The starting design was a nanobody, numbered sequentially along its chain and modelled against Ferrous iron transport protein A from Eubacteriales.

Target sequence: MKENLHATKKANALCDLKKGQFGCVNGLDSSEGMNRRLQDIGLIEGTTVECVQLSPGGELAAYLVRGAVMALRTEDAAKVYINKM

Starting design: QVQLQESGGGLVQAGGSLRLSCVASGRITSNIVMVWFRQAPGKERKFVAAILVGDPTYAESVKGRFTISRDNAKNTVHLQMNSLKPEDTAVYYCHSVNMDTEKDYWGKGTQVTVSS

Backbone model:
């Protein structure tokens, strides 16, 4: 049984970004409809994103994606894989 | 639903200061991120600063020179721009993002021109 590559390196999702940190989108692991919605707002492979704000409770974060800021819940951001920059 | 109105732009010499304001038609609550972007002619829109509750985030090119702040009682966000450089010349846009509804709004922009 081959080893899960996500488990062998420090796997990073968009929700792992701290305020001011950057990532490069590496993939999406959500439902087909949600993946399309995330892609429509610019979360496609190779896109640079920055976490620009976190909600006080930690359940939401605001991300800079190209020329706009958008909010995502932690549960949705957890399904956007990134390489930290 | 929400309208944003920027003001305070103008012509200023390098080394000078300007203070931009953005007034929102609705209440700016603690779940709304207020953002400044800028766009120079022929270039893509670029992030300047964002603020939610009190600890802002700045683009590296403006750190130490620009300060974003918000006055929730007046439904206003400000951008204090000091030590201005010609490369700061752009249209500056106010942008709001409601974190609960995920709706966002944009102002129409205010021109800032920094002459040498």

No experiment backs the structures or outcomes here; all were computed.

The binder lay across the target's strands. Its V35, V97 and framework residues F37, F47 and W106 covered a hydrophobic patch formed by target V52, L64 and G67 through M70, while binder R45 and H95 hydrogen-bonded to the backbone of target G67 and V69. In CDR2, L52 rested on target Q53, D55 formed a salt bridge with target K19, and T57 hydrogen-bonded to the backbone of target V52. In CDR3, M99 lay against target L60, A61, A62 and A71, and E102 sat near the like charge of target D76.

Round 1 logged I51K/D55L/N98Y/E102D. Predicted affinity for the target: much worse. No reliable pose emerged. Leucine could not replace D55's salt bridge to target K19, a plausible cost, though the other changes may have contributed. The starting design remained the working design.

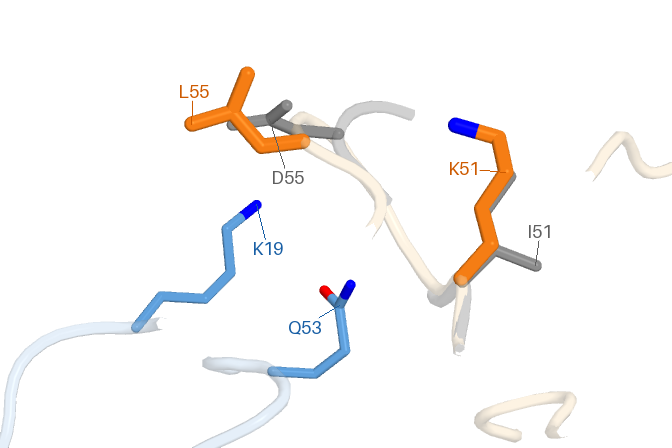
D55L and I51K overlaid on the earlier pose near target K19 and Q53, with old side chains gray, new ones orange and target residues blue. In every panel, a dashed line is a polar contact in that particular model; the text follows the consensus of the predictions, so the two can differ.

According to the structural model, I51N/L52Y/D55N/V97D in round 2 sharply decreased binding, leaving the binder's placement uncertain. D55N removed the charge facing target K19, and V97D put a carboxylate where valine had met target V69 and M70. Burying a charge against such greasy residues is usually expensive.

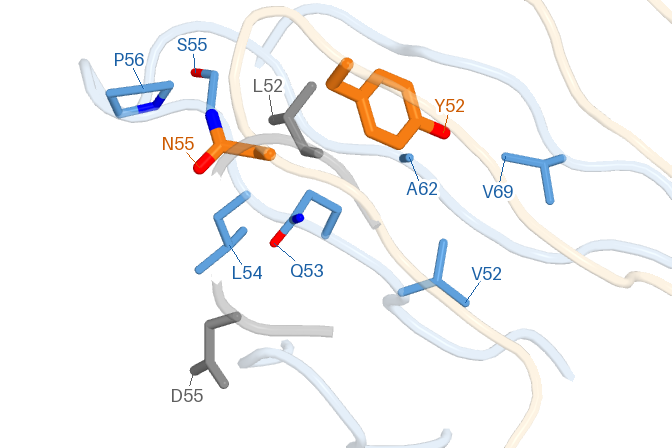
L52Y and D55N, with target residues including V52, Q53 and L54.

For S30D/V33L in round 3, the predicted binding verdict was neutral. In CDR1, D30 grazed target P56 and the longer L33 settled against target Q53. Binder R45 gained contact with target G67, but V35 lost target V69 and V97 lost target M70. Gains and losses seemed to cancel, and neither change was kept.

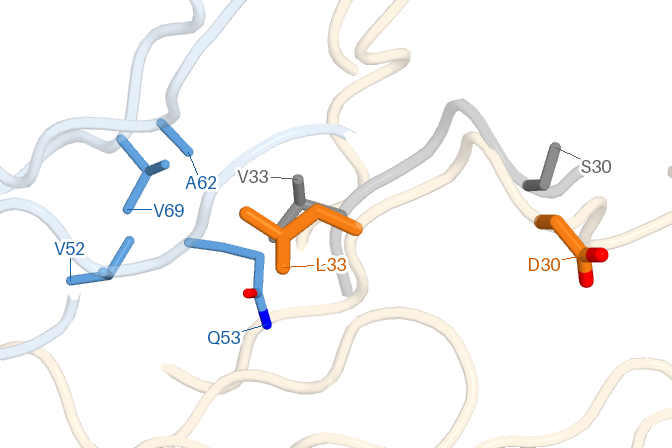
V33L and S30D, with target V52, Q53, A62 and V69.

Our model estimated that L52V/V97I in round 4 greatly diminished binding. It found no dependable pose, although both changes were conservative. Valine may have been too short to reach target Q53, or isoleucine too large beside target V69 and M70.

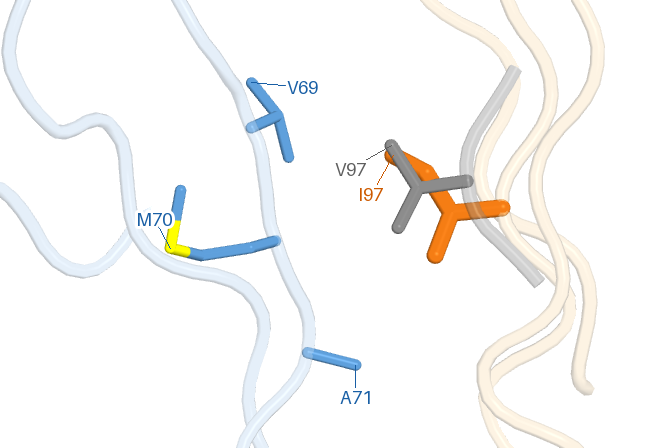
V97I beside target V69, M70 and A71.

Given V33Y/L52Q/D100I/E102M in round 5, the binder was expected to bind far worse. L52's contact with target Q53 was the only substantial one among the replaced residues. With no trustworthy pose, its loss could not be separated from possible crowding by the tyrosine or from two new hydrophobic side chains in CDR3.

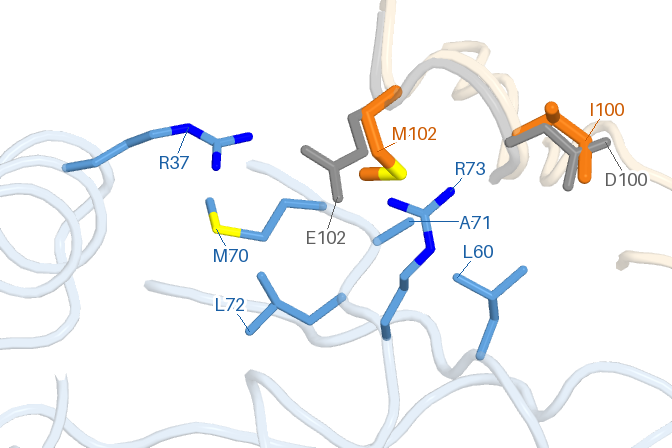
E102M and D100I overlaid on the earlier pose near target L60, A71, L72 and R73.

Round 6 logged A50L/V97I/N98H/M99N. Computed affinity: much lower, with no convincing pose. Methionine's flexible, nonpolar chain had spread over target L60, A61, A62 and A71, a surface that short, polar asparagine would probably cover poorly. V97I was again present and could have shared the blame.

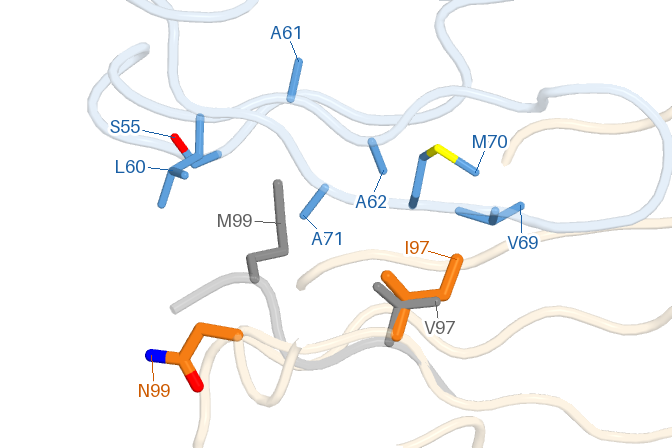
M99N and V97I overlaid on the earlier pose near target L60, A62, V69 and A71.

According to the model, P56W/V97N in round 7 decreased binding severely, and the pose went unresolved. Asparagine offered a polar amide to target V69 and M70. The binder's P56 had only brushed target K19 and Q53, but replacing its rigid ring with tryptophan may have reshaped CDR2.

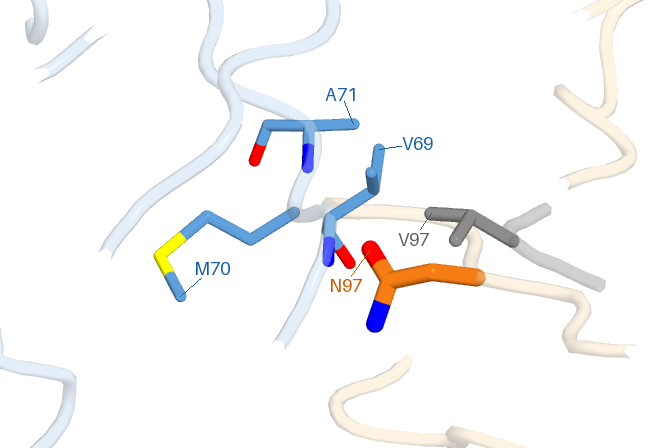
V97N overlaid on the earlier pose beside target V69, M70 and A71.

For V35A/V53F/P56T/T57F in round 8, the computed verdict was strongly unfavorable. No firm pose was found. Alanine shortened the side chain touching target V69, phenylalanine enlarged the one touching target P56, and T57F removed the hydroxyl available to the backbone of target V52.

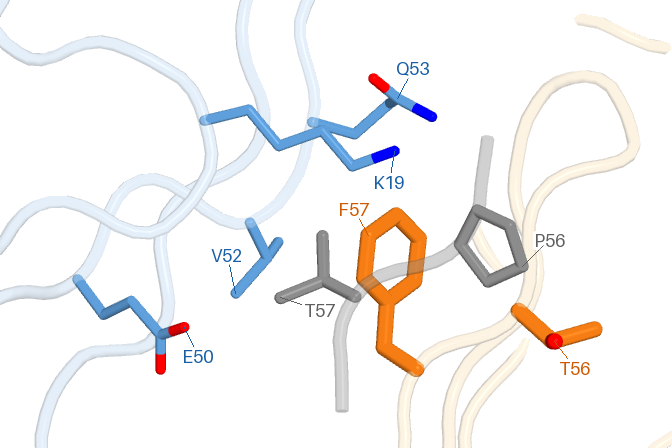
T57F and P56T near target K19, E50, V52 and Q53.

Our model estimated that V53H/D55N/T57M/H95I in round 9 diminished binding heavily, and it could not place the binder with confidence. The changes stripped out the salt bridge to target K19 and the side chains bonding to the backbone of target V52 and V69. Nonpolar replacements would leave those backbone groups without partners.

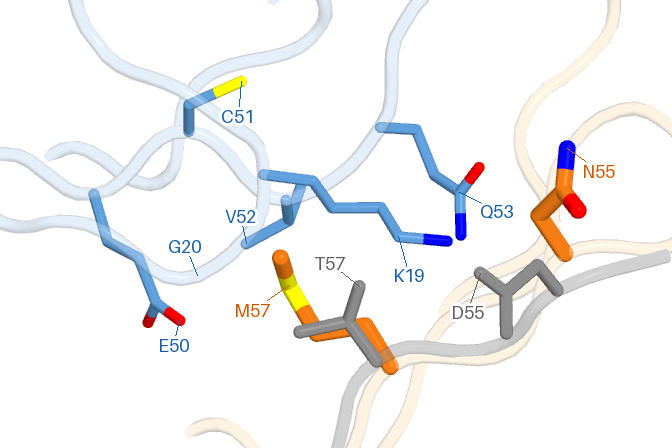
T57M and D55N overlaid on the earlier pose near target K19, V52 and Q53.

With V35N/D55E in round 10, the binder was predicted to bind much worse, again without a settled pose. Glutamate kept the charge facing target K19 but lengthened its reach, while asparagine set a polar group against target V69. Either mismatch might have been enough.

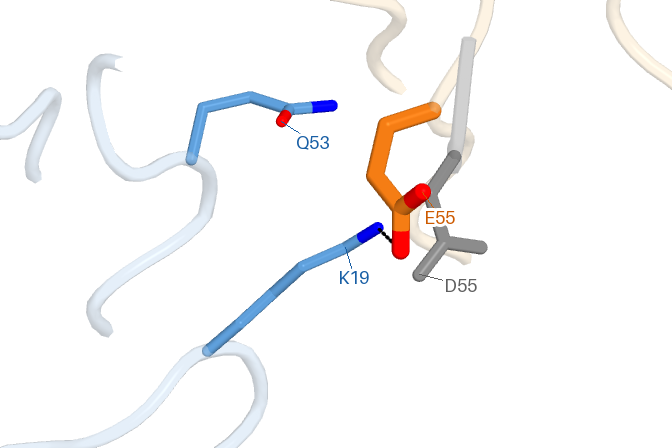
D55E beside target K19 and Q53.

Round 11 logged A50G/L52F/P56V/T57L. Modelled affinity: far weaker. No credible pose appeared. Glycine and the loss of proline could have loosened CDR2, while phenylalanine added bulk at target Q53 and leucine gave up threonine's hydrogen bond to target V52.

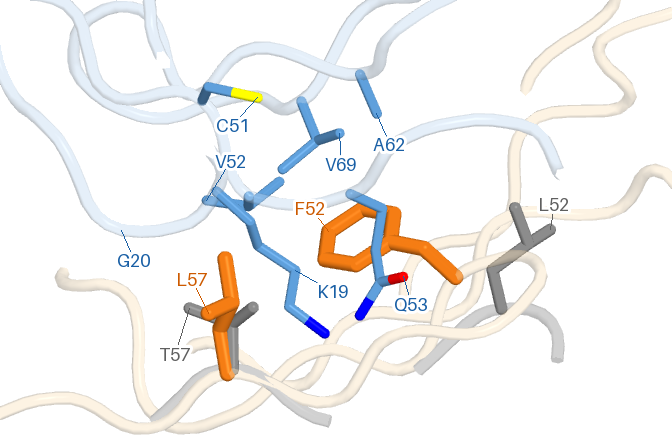
L52F and T57L overlaid on the earlier pose near target K19, V52 and Q53.

According to the model, I51Y/L52N/P56Q/E102D in round 12 decreased binding by a wide margin. The CDR2 changes all bordered target Q53, and E102D preserved the negative charge that had sat near target D76. Without a reliable pose, the contacts could not single out a cause.

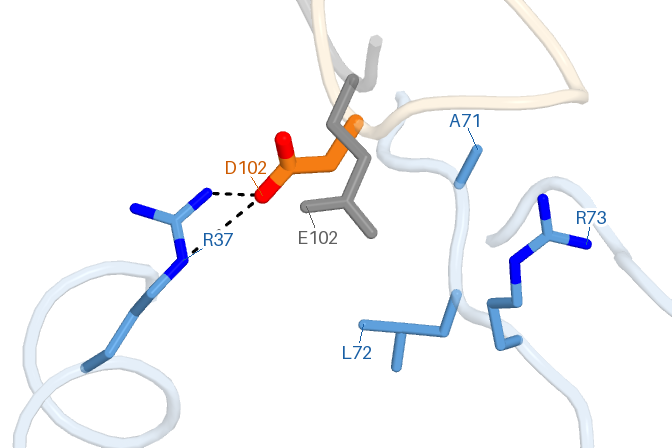
E102D near target R37, A71, L72 and R73.

For T57L/E102D in round 13, the predicted verdict was very unfavorable, and placement stayed uncertain. Leucine might still have touched target V52, but its side chain could not hydrogen-bond to that backbone. This suggested a need for the hydroxyl, although E102D was never tested alone. The working design was still the starting one.

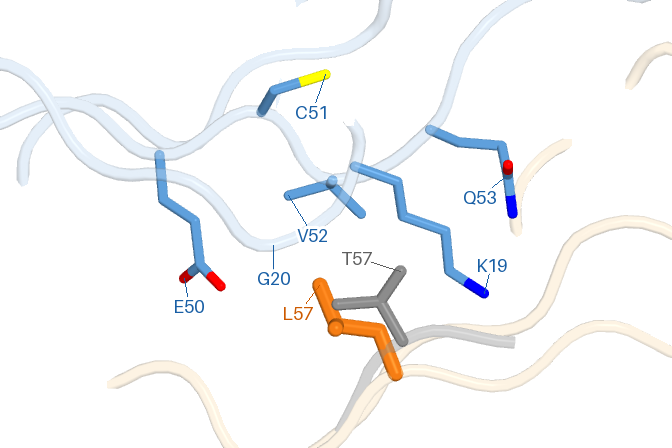
T57L near target K19, E50, V52 and Q53.

Our model estimated that S30D/N31D/D100R/K103E in round 14 boosted binding. Binder positions 30, 31 and 103 had no stable target contact before or after. R100 grazed target L60, as D100 had, and no longer brushed target R73. The contacts did not explain the gain; altered surface charge or loop shape was possible. All four changes entered the working design.

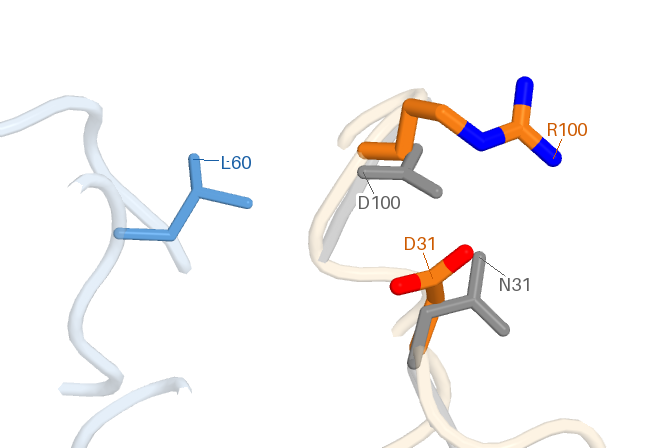
D100R and N31D, with target L60.

Given G54D/E102Q in round 15, the binder was expected to bind better. E102 had only skimmed target A71 and L72, whereas Q102 hydrogen-bonded to the A71 backbone. An amide can donate a hydrogen bond that a carboxylate cannot, and it would avoid repulsion from target D76. Binder D54 made no lasting contact, but D55's salt bridge to target K19, absent from the preceding model, returned, and the backbone bond to K19 passed from binder D55 to binder P56. Either change could have helped, and both were carried forward.

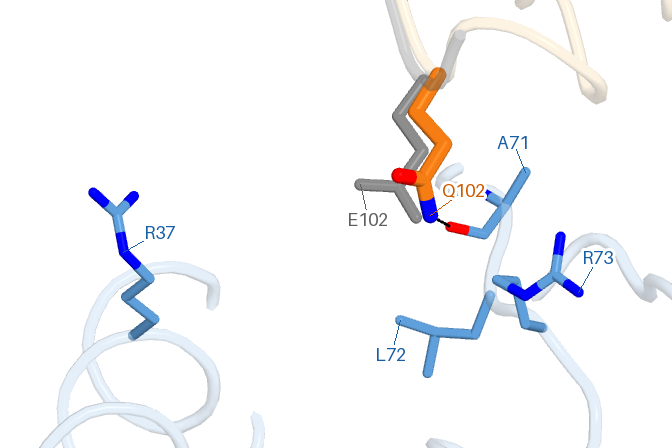
E102Q near target R37, A71, L72 and R73.

Round 16 logged V97H/R100Q. Predicted affinity: worse than the working design's. H97 kept valine's contacts with target V69 and M70 and added a hydrogen bond to the V69 backbone. However, binder H95 lost its own bond there, V35 lost target V69, and F37 lost target A68. The larger ring seemed to gain its bond at its neighbors' expense. Q100, like R100, only grazed target L60. Neither change was kept.

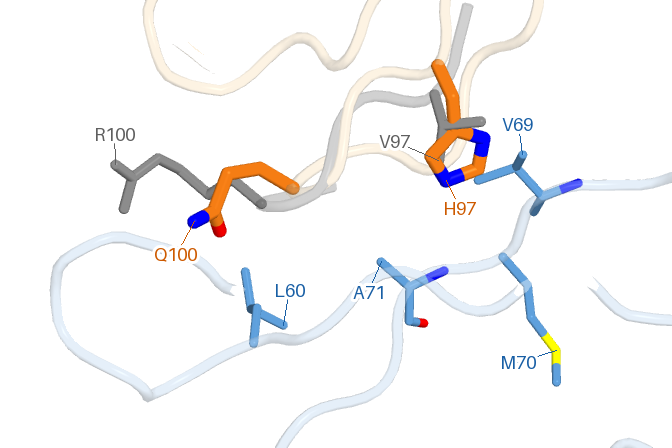
V97H and R100Q, with target L60, V69, M70 and A71.

According to the model, V35L/L52R/T57I/R100F in round 17 decreased binding drastically, with no dependable pose. Isoleucine retained threonine's branching but lacked the hydroxyl of a residue that by then hydrogen-bonded to both target V52 and Q53. Leucine might also have crowded target V69, and arginine brought a long, charged chain to target Q53.

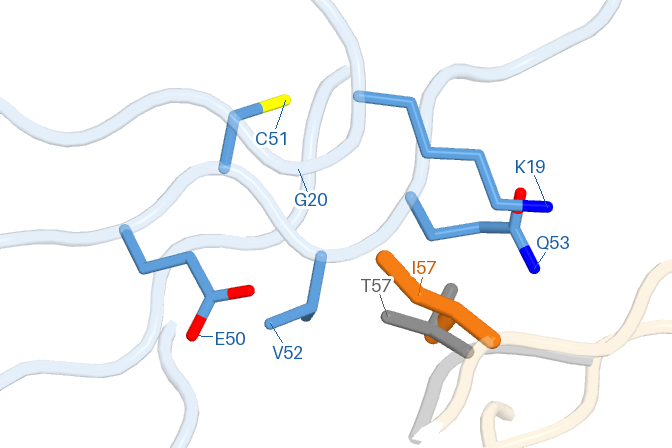
T57I near target K19, V52 and Q53.

For A50V/I51L/L52S/P56Y in round 18, the computed verdict was strongly unfavorable. Binder V50 now touched target V52, S52 hydrogen-bonded to its backbone, and M99 reached target Q53 and L54. But binder T57 lost its hold on target V52, D55 lost its backbone bond to target Q53, and Y56 lost proline's backbone bond to target K19. The interface appeared to have shifted, and the new contacts did not compensate.

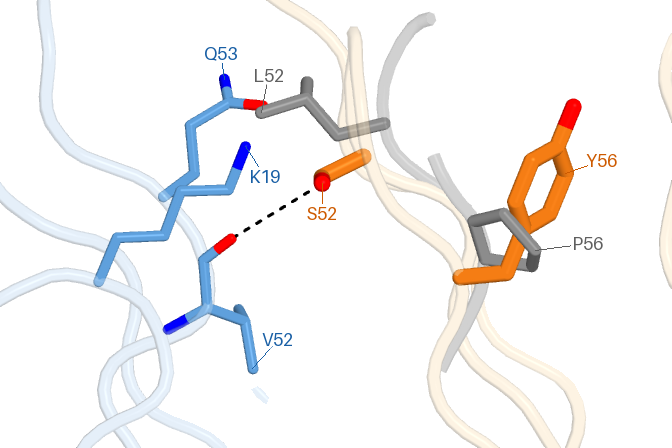
L52S and P56Y near target K19, V52 and Q53, with the old binder laid onto the new pose.

Our model estimated that V33L/I51T/P56L/R100E in round 19 diminished binding. L33 touched target Q53 as valine had, binder D55 gained contact there, and E100 made a backbone hydrogen bond with target R73. Against that, T51 drew clear of the target and L56 lost the backbone bond to target K19. Since V33L had been tolerated alongside S30D, suspicion fell more on the other changes. None was kept.

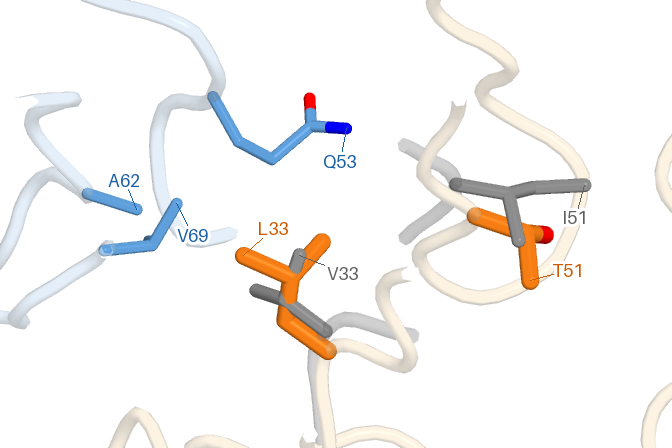
V33L and I51T, with target Q53, A62 and V69.

The best design overall came from round 15 and carried S30D/N31D/G54D/D100R/E102Q/K103E. It was predicted to bind far better than the starting design, with moderate confidence in the modelled interface.

Final design: QVQLQESGGGLVQAGGSLRLSCVASGRITDDIVMVWFRQAPGKERKFVAAILVDDPTYAESVKGRFTISRDNAKNTVHLQMNSLKPEDTAVYYCHSVNMRTQEDYWGKGTQVTVSS

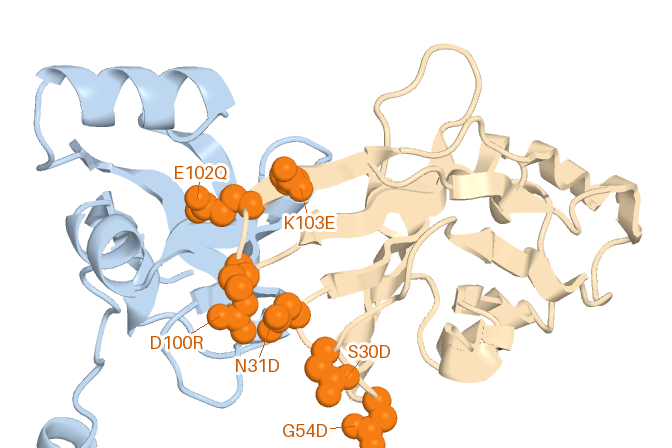
The final complex, with the target pale blue, the binder pale orange and the side chains that differ from the start as orange spheres.

For this target, the predictions favored a close hydrophobic fit edged with hydrogen bonds. Binder F37, F47 and W106 supplied aromatic cover for target V52, L64 and G67 through V69, though they were never varied. Valine suited binder positions 35 and 97 beside target V69, and methionine suited position 99 over target L60, A61 and A71. In CDR2, the favored set was leucine at 52 against target Q53, aspartate at 55 facing target K19, proline at 56, and threonine at 57 bonding to target V52 and Q53. Binder R45, H95 and a neutral glutamine at 102 engaged the target backbone at G67, V69 and A71.

The predictions argued against resizing or adding polarity to the binder's V35 and V97, replacing T57 with a purely hydrophobic residue, and rebuilding CDR2's contact residues. Changes always came in groups, so these preferences were inferences. The gains came when peripheral positions changed and the central contact residues stayed in place.